# Fitting an antibody around a glutamine

A glutamine stands on a helix of our target, offering hydrogen bonds beside a patch of hydrophobic side chains and several acidic ones. The target is a type I methionyl aminopeptidase from Rhodospirillales, possibly just one domain of it, and the binder is an antibody Fv. The structures here are models, and every effect on binding comes from a computed assessment of the interface, with no experiment behind it.

Target: MVDPNDQEVAAMRAAGDIAGQFIDAVDRTDMATWSPEDWRGFIEAICSAYVDALIEQQIAINIALSKVQGVPG

Starting antibody: VH: QVQLVQSGAEVKKPGASVKVSCKASGYTFRSGVVHWVRQAPGQGLEWMGWIFPVVGITNYTQMFQGRVTMTRDTSISTAYMEVSRLRSDDTAVYYCARSLSSSRIASYFDVWGKGTTVTVSS VL: QSALTQPPSASGSPGQSVTISCTGTSSNIGGYDSVSWYQQHPGKAPKLMIYEVSKRASGVPDRFSGSKSGNTASLTVSGLQAEDEADYYCSSAASRTTLVFGGGTKLTVL

Predicted complex (target, then binder):
């Protein structure tokens, strides 16, 4: 990703929300104290949220296209 | 349409356990924390705790430590809340709730389930 | 036993304004900009009205407003209407990971 488009920017915002929630959930703000499992969980949370947001955007596009074309669902 | 769909009403005897489900639809279940809030008849809202679905980390109020278990199954977008060793004063409506757009766990709830009535009587 | 104190009841006539208070401590309301207000009609789930002290939730009319000063938050309902008759609850973060609710206020429209 060299220059993110609008969809990628929205997906990065969703990942940022999850990152903030993860930091709250581990309840330790000094990242130097994080275990390898904490770090893996953090990266998994961020990457999952980014990918999920892109998938949700694609699903929404497909639904909008089906309504324009008169196709249910 | 964003919604949380909860399991049906339960009647239990003291000492039993109850497990309430909360199925998310219309948004990405993994994208945020699910909270549980209960309301005894004629009483106010009481926050019980939360689960962070991505990694399964939980936090419970002190009153429920040792008696409540919150879990989730991300493959079916469902959170669960189980209360063990039920007492008559656990009779309440149990809600699941979440925020759709928050970077903080201790936040507001713009999406609520309709509630699950749990009655504990002998 | 609620961590946040609300008056148990409030009332006003149609067209008037009513303010409901929610008093906590420096550890919750005073320490976080996280106050939210919920409306609950009988037999229904709570509905978010105000979040982050003063922001209105989607679809909430602008006659509902929120504020705080020190350890006390306020919900003001102006231009009272019959459908505003409900229970109202405040909520706040009590730590980075915990929340508390007020005891609730029954608003009666006379």
């Amino acid at each position: 990703m060299v220059d993110p488009n609008d969809q990628e920017v929205a997906a990065m915002r969703a990942a940022g929300d999850i990152a903030g929630q993860f930091i709250d959930a581990v309840d330790r703000t000094d990242m130097a104290t994080w275990s390898p499992e904490d770090w893996r969980g953090f990266i998994e949370a961020i990457c999952s949220a980014y990918v999920d947001a892109l998938i949700e955007q694609q699903i929404a596009i497909n639904i909008a296209l089906s309504k324009v074309q008169g196709v249910p669902g | 349409q964003v919604q949380l769909v909860q399991s049906g009403a339960e009647v239990k005897k003291p000492g039993a356990s109850v497990k309430v489900s909360c199925k998310a639809s219309g948004y990405t279940f993994r994208s945020g924390v699910v909270h549980w809030v209960r309301q005894a008849p004629g009483q106010g809202l009481e926050w019980m705790g939360w689960i962070f679905p991505v990694v399964g980390i939980t936090n419970y109020t002190q009153m429920f430590q040792g008696r409540v278990t919150m879990t989730r199954d991300t493959s079916i977008s469902t959170a669960y809340m189980e209360v063990s060793r039920l007492r008559s004063d656990d009779t309440a409506v149990y809600y699941c709730a979440r925020s759709l757009s928050s970077s903080r766990i201790a936040s507001y709830f713009d999406v609520w389930g309709k509630g699950t009535t749990v009655t504990v009587s002998s | 036993q609620s961590a946040l104190t609300q008056p148990p009841s409030a009332s006003g006539s149609p067209g008037q304004s009513v303010t409901i208070s929610c008093t906590g401590t420096s550890s919750n309301i005073g320490g976080y900009d996280s106050v939210s207000w919920y409306q609950q009609h009988p037999g229904k789930a709570p509905k978010l009205m105000i979040y982050e002290v003063s922001k209105r939730a989607s679809g909430v009319p602008d006659r509902f407003s929120g504020s705080k000063s020190g350890n006390t938050a306020s919900l003001t309902v102006s231009g009272l209407q019959a459908e505003d008759e409900a229970d109202y609850y405040c909520s706040s973060a009590a730590s980075r990971t915990t929340l508390v609710f007020g005891g609730g206020t029954k608003l009666t429209v006379l």

Numbering runs sequentially along each chain. The glutamine is target Gln21, which meets the heavy chain's CDR-H2 and CDR-H3 loops. Each step mutates the parent sequence, meaning the best design so far, and is compared with it.

## 1. Heavy-chain V54Y+I105H

Problem: Val54 packs against target Ala45, while Ile105 lies across Gln21, Asp24 and Ala25 and makes a backbone hydrogen bond to Asp24. Can rings take their places?

Solution: Computed binding drops sharply, and the parent stays. No reliable pose emerges. Either ring might crowd a spot suited to an aliphatic side chain.

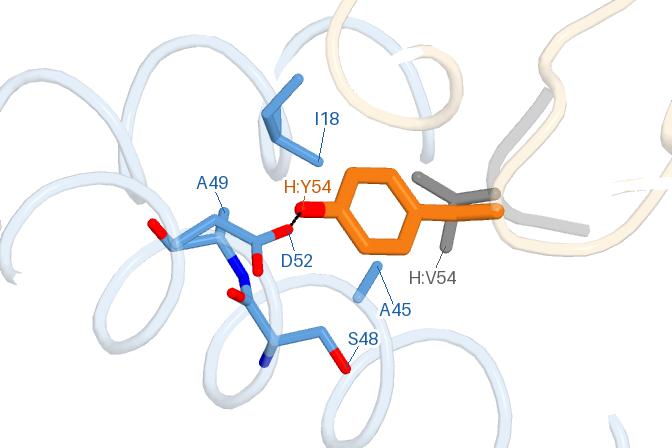
Heavy-chain V54Y near target Ala45, Ala49 and Asp52, with the old side chain gray, the new one orange and target residues blue. The close-ups each come from a single predicted structure, whose polar contacts are dashed; the text goes by what most predictions agree on, which may be fewer bonds.

## 2. Heavy-chain Y27F + light-chain R96A

Problem: Tyr27 grazes target Glu56, and Arg96 forms a salt bridge with Asp24. What happens without the hydroxyl and the charge?

Solution: The pair is predicted to be harmless, though not helpful enough to keep. Phe27 still grazes Glu56, Ala96 hardly reaches Asp24, and light-chain Thr97 now packs against that aspartate. The salt bridge looks dispensable here.

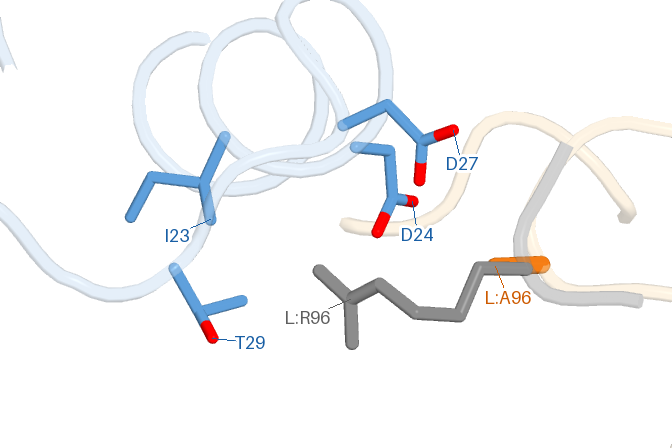
Light-chain R96A with target Ile23, Asp24 and Asp27.

## 3. Heavy-chain S102H + light-chain R96Y

Problem: Ser102 has a backbone hydrogen bond to target Gln21, and Arg96 pairs with Asp24. How do polar aromatics fare?

Solution: The mutant scores far below the parent and is dropped. Its pose is too uncertain to interpret. Since alanine was tolerated at 96, lost charge alone seems an unlikely cause, and either ring may fit badly.

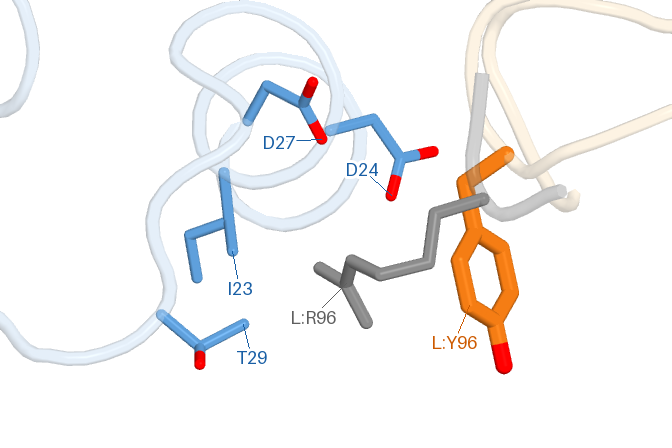
Light-chain R96Y with target Asp24, Asp27 and Thr29.

## 4. Heavy-chain F52W+V55I

Problem: Phe52 covers target Ile18, Gln21, Phe22 and Ala25, and Val55 touches Phe22. What does extra bulk do on this patch?

Solution: Computed binding barely moves, so the parent stands. Trp52 gains a hydrogen bond to Gln21 but gives up Ile18, and Ile55 has no steady contact. The changes may cancel.

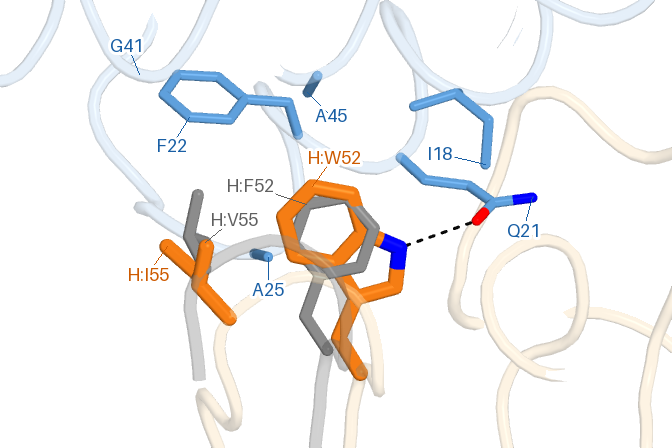
Heavy-chain F52W+V55I with target Ile18, Gln21, Phe22 and Ala25.

## 5. Heavy-chain V33T+S103R

Problem: Val33 brushes target Gln21, and Ser103 bonds to it backbone to backbone. What do a hydroxyl and a long cation change?

Solution: The predicted effect is neutral, and neither mutation is kept. Thr33 hydrogen-bonds to Gln21, while Arg103 retains the backbone bond and packs against Asp17. Added contacts need not add predicted affinity.

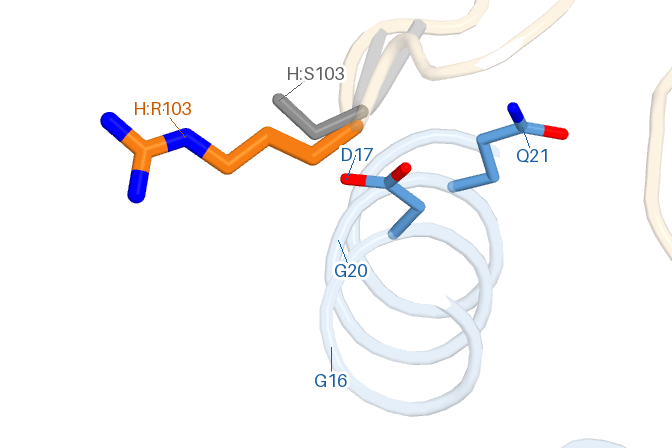
Heavy-chain S103R with target Asp17, Gly20 and Gln21.

## 6. Heavy-chain F29L

Problem: Phe29, in CDR-H1, has no steady contact with the target. Does swapping it for leucine matter?

Solution: Computed binding goes up, and F29L joins the parent sequence. Leu29 makes no steady contact either, although light-chain Thr97 gains packing against target Asp24. The smaller side chain may let the loop settle differently, but the contacts leave the gain largely unexplained.

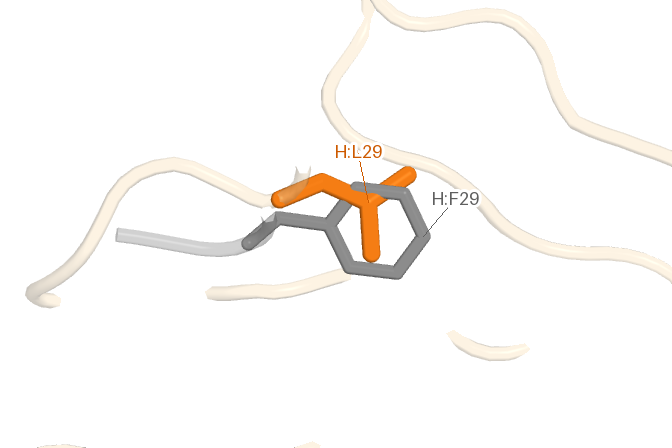
Heavy-chain F29L, with no target residue near enough to draw.

## 7. Heavy-chain V33T

Problem: In the new parent, Val33 packs against target Gln21 and shares a backbone hydrogen bond with it. How does threonine do alone?

Solution: It brings a predicted loss, so valine stays. Thr33 trades packing for another hydrogen bond to Gln21, and heavy-chain Val54 and Val55 lose target Glu44 and Gly41. Nonpolar contact may be worth more here. The neutral result in step 5 involved a different parent and a second mutation.

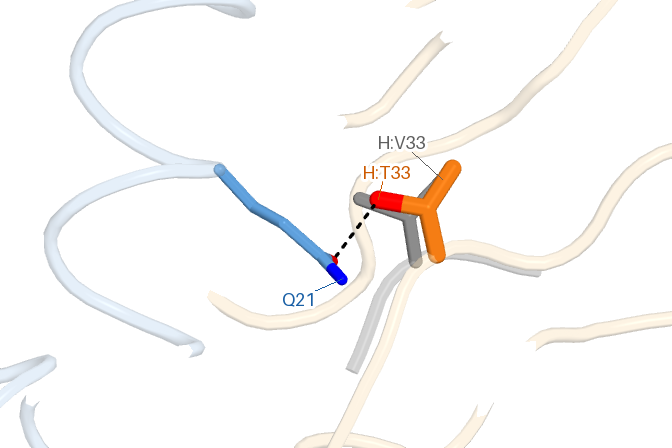
Heavy-chain V33T beside target Gln21.

## 8. Light-chain R96F

Problem: Arg96 now forms salt bridges with both target Asp24 and Asp27. Can phenylalanine stand in?

Solution: The predicted effect is strongly negative, and arginine remains. No dependable pose is found. Read alongside the tyrosine and alanine variants, this suggests that a bulky ring suits this acidic corner poorly.

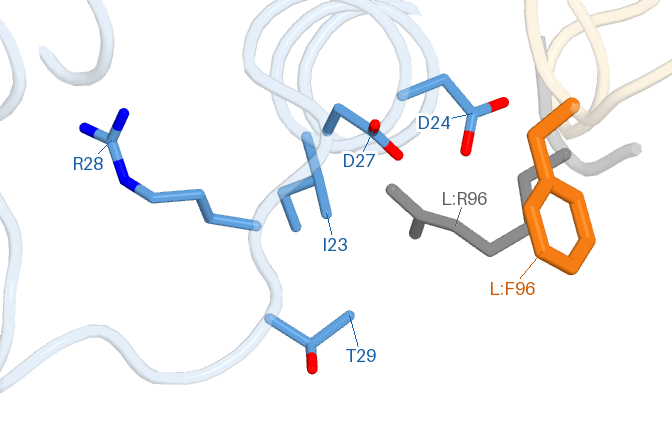
Light-chain R96F with target Asp24, Asp27 and Arg28.

## 9. Heavy-chain S102E+S103T

Problem: Both serines make backbone hydrogen bonds with target Gln21, and Ser103 also packs against Asp17. What follows from an acid and a branched side chain?

Solution: Computed binding goes down, and the pair is discarded. Those contacts all survive, so they do not explain the loss. Glutamate may be unwelcome near Asp17, or threonine may strain the loop.

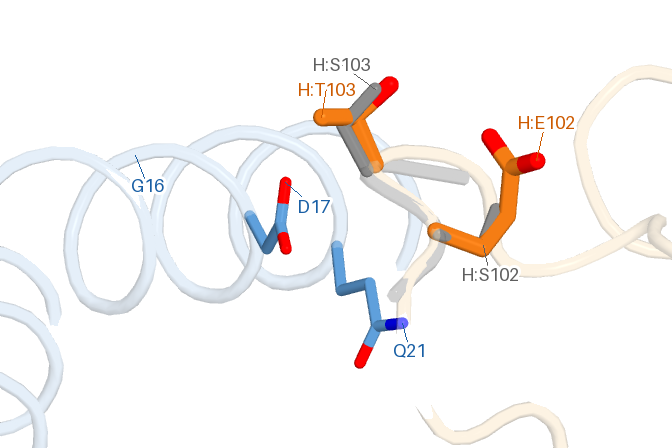
Heavy-chain S102E+S103T with target Gly16, Asp17 and Gln21.

## 10. Heavy-chain R104I+I105R

Problem: Arg104 forms a salt bridge with target Asp24, and Ile105 covers Gln21, Asp24 and Ala25. Can they trade places?

Solution: The swap scores below the parent, which is retained. Ile104 takes over the packing and Arg105 the salt bridge, but heavy-chain Ser102 and Ser103 lose their bonds to Gln21, and Ser101 gains one. The loop apparently shifts, at some cost to its backbone pairing.

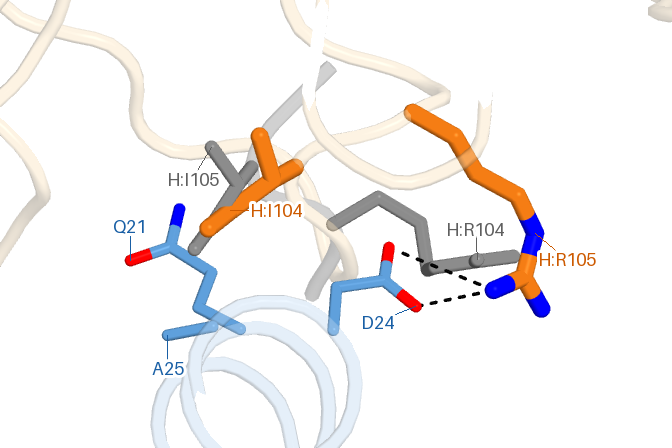
Heavy-chain R104I+I105R with target Gln21, Asp24 and Ala25, the old binder overlaid on the new pose.

## 11. Heavy-chain S31R+S101K

Problem: Ser31 only skims target Ile18, and Ser101 skims Asp17. What do two positive charges do on an acidic surface?

Solution: The pair scores level with the parent and is left behind. Arg31 packs against Asp52, Ala53 and Glu56 and forms a salt bridge with Glu56, while Lys101 hardly touches Asp17. The new ion pair may only repay the cost of shedding water.

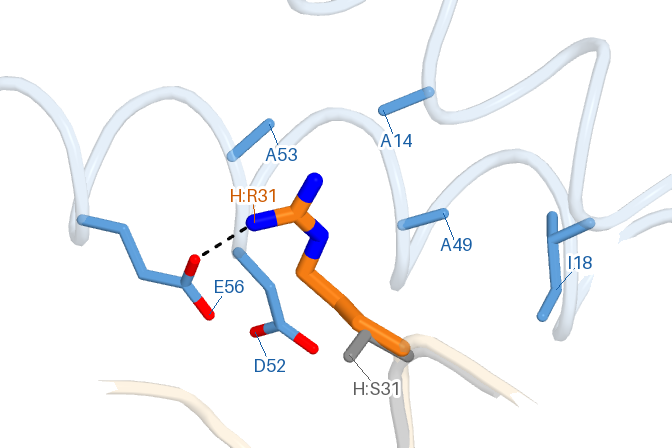
Heavy-chain S31R with target Asp52, Ala53 and Glu56.

## 12. Heavy-chain S103N

Problem: Ser103 rests on target Asp17 and pairs with the backbone of Gln21. How does asparagine compare?

Solution: It is predicted to be harmless, and serine stays. Asn103 keeps both contacts, though heavy-chain Val55 loses target Gly41. A bond between backbones can plausibly outlast a modest change of side chain.

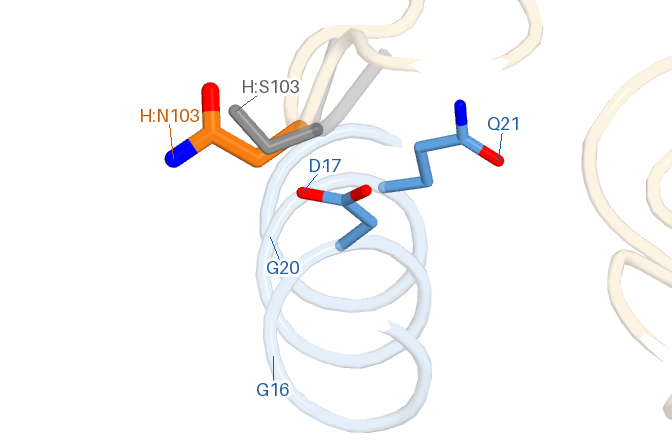
Heavy-chain S103N with target Asp17, Gly20 and Gln21.

## 13. Heavy-chain S103L+I105L

Problem: Ser103 touches target Asp17 and Gln21, and Ile105 spans Gln21, Asp24 and Ala25. What about leucine at both?

Solution: A large predicted loss rules the pair out. Leu105 keeps isoleucine's contacts, and Leu103 keeps the backbone bond while moving from Asp17 to Gly20. Elsewhere, heavy-chain Val33 loses its bond to Gln21, heavy-chain Ile57 leaves Ala25, and light-chain Thr97 leaves Asp24. Either leucine could be unseating neighboring loops.

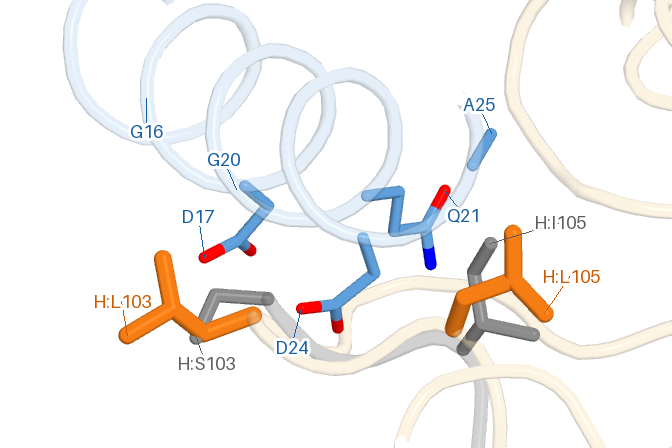
Heavy-chain S103L+I105L with target Gly20, Gln21, Asp24 and Ala25.

## 14. Heavy-chain P53R+S99P

Problem: Neither Pro53 nor Ser99 contacts the target steadily. What happens when CDR-H2 loses a proline and CDR-H3 acquires one?

Solution: The result is a predicted gain, and both mutations enter the parent sequence. Arg53 has no steady contact, and Pro99 just brushes target Gln21. Heavy-chain Tyr27, Thr28 and Phe52 gain packing against Ile59, Glu56 and Ala25, respectively. Thr28 loses Asp52 and its backbone bond to Glu56, and Ser103 leaves Asp17. Altered loop shape is a plausible cause, though neither mutation can be credited alone.

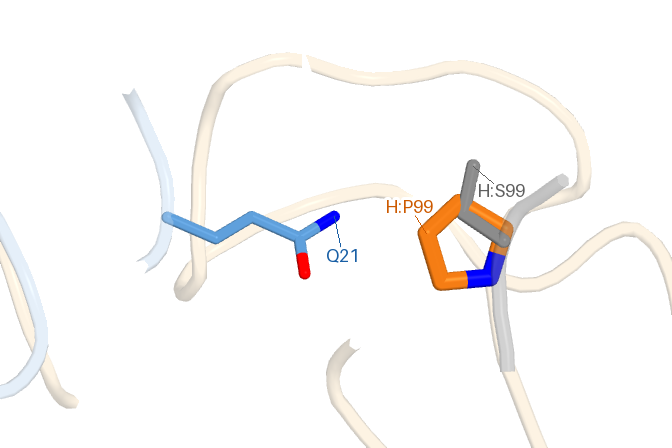
Heavy-chain S99P beside target Gln21.

## 15. Heavy-chain V33F+S101R

Problem: Val33 packs against and bonds to target Gln21, and Ser101 now hydrogen-bonds to Asp17. Is there room for larger residues?

Solution: Computed binding falls steeply, leaving the parent in place. Phe33 packs against Gln21 and Ala25 without the backbone bond, and Arg101 only grazes Asp17 and Glu56. Heavy-chain Ser103 loses its bond to Gln21, and Ile105 its packing there. The added bulk may push CDR-H3 off the glutamine.

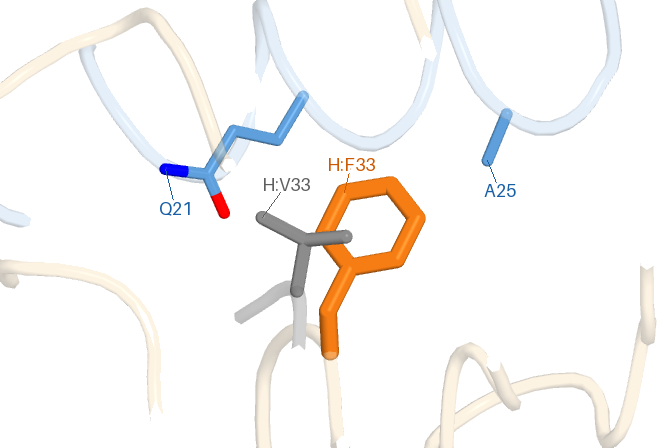
Heavy-chain V33F with target Gln21 and Ala25.

## What this target wants

The best design carries heavy-chain F29L+P53R+S99P. It scores far above the start, and its modelled interface is moderately confident.

Final antibody: VH: QVQLVQSGAEVKKPGASVKVSCKASGYTLRSGVVHWVRQAPGQGLEWMGWIFRVVGITNYTQMFQGRVTMTRDTSISTAYMEVSRLRSDDTAVYYCARPLSSSRIASYFDVWGKGTTVTVSS VL: QSALTQPPSASGSPGQSVTISCTGTSSNIGGYDSVSWYQQHPGKAPKLMIYEVSKRASGVPDRFSGSKSGNTASLTVSGLQAEDEADYYCSSAASRTTLVFGGGTKLTVL

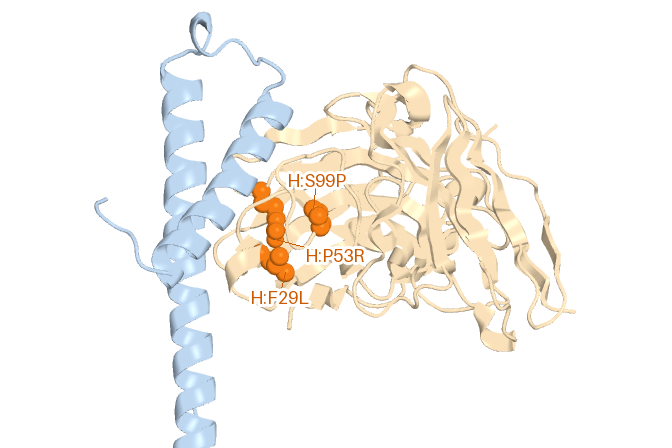
The final complex, with the target pale blue, the binder pale orange and side chains changed from the start as orange spheres.

The predictions favor a close fit around target Gln21, with backbone hydrogen bonds involving heavy-chain Val33, Ser102 and Ser103. Position 33 does best small and nonpolar, while 103 accepts serine or asparagine. Heavy-chain Ile105 packs against Gln21 and Asp24. Its replacements all fared worse, though always alongside another mutation.

The hydrophobic patch around target Ile18, Phe22, Ala25 and Ala45 suits the heavy chain's aromatic Trp50 and Phe52 and aliphatic Val54, Val55 and Ile57. Arginines meet the acids: heavy-chain Arg30 at Asp52, heavy-chain Arg104 at Asp24, and light-chain Arg96 at Asp24 and Asp27.

The predictions argue against an aromatic ring at light-chain 96, threonine at heavy-chain 33, and reordering the tip of CDR-H3. Extra positive charge in step 11 brought no advantage. The computed gains came from positions that scarcely touch the target, which suggests preserving the contact residues and tuning the loops that hold them.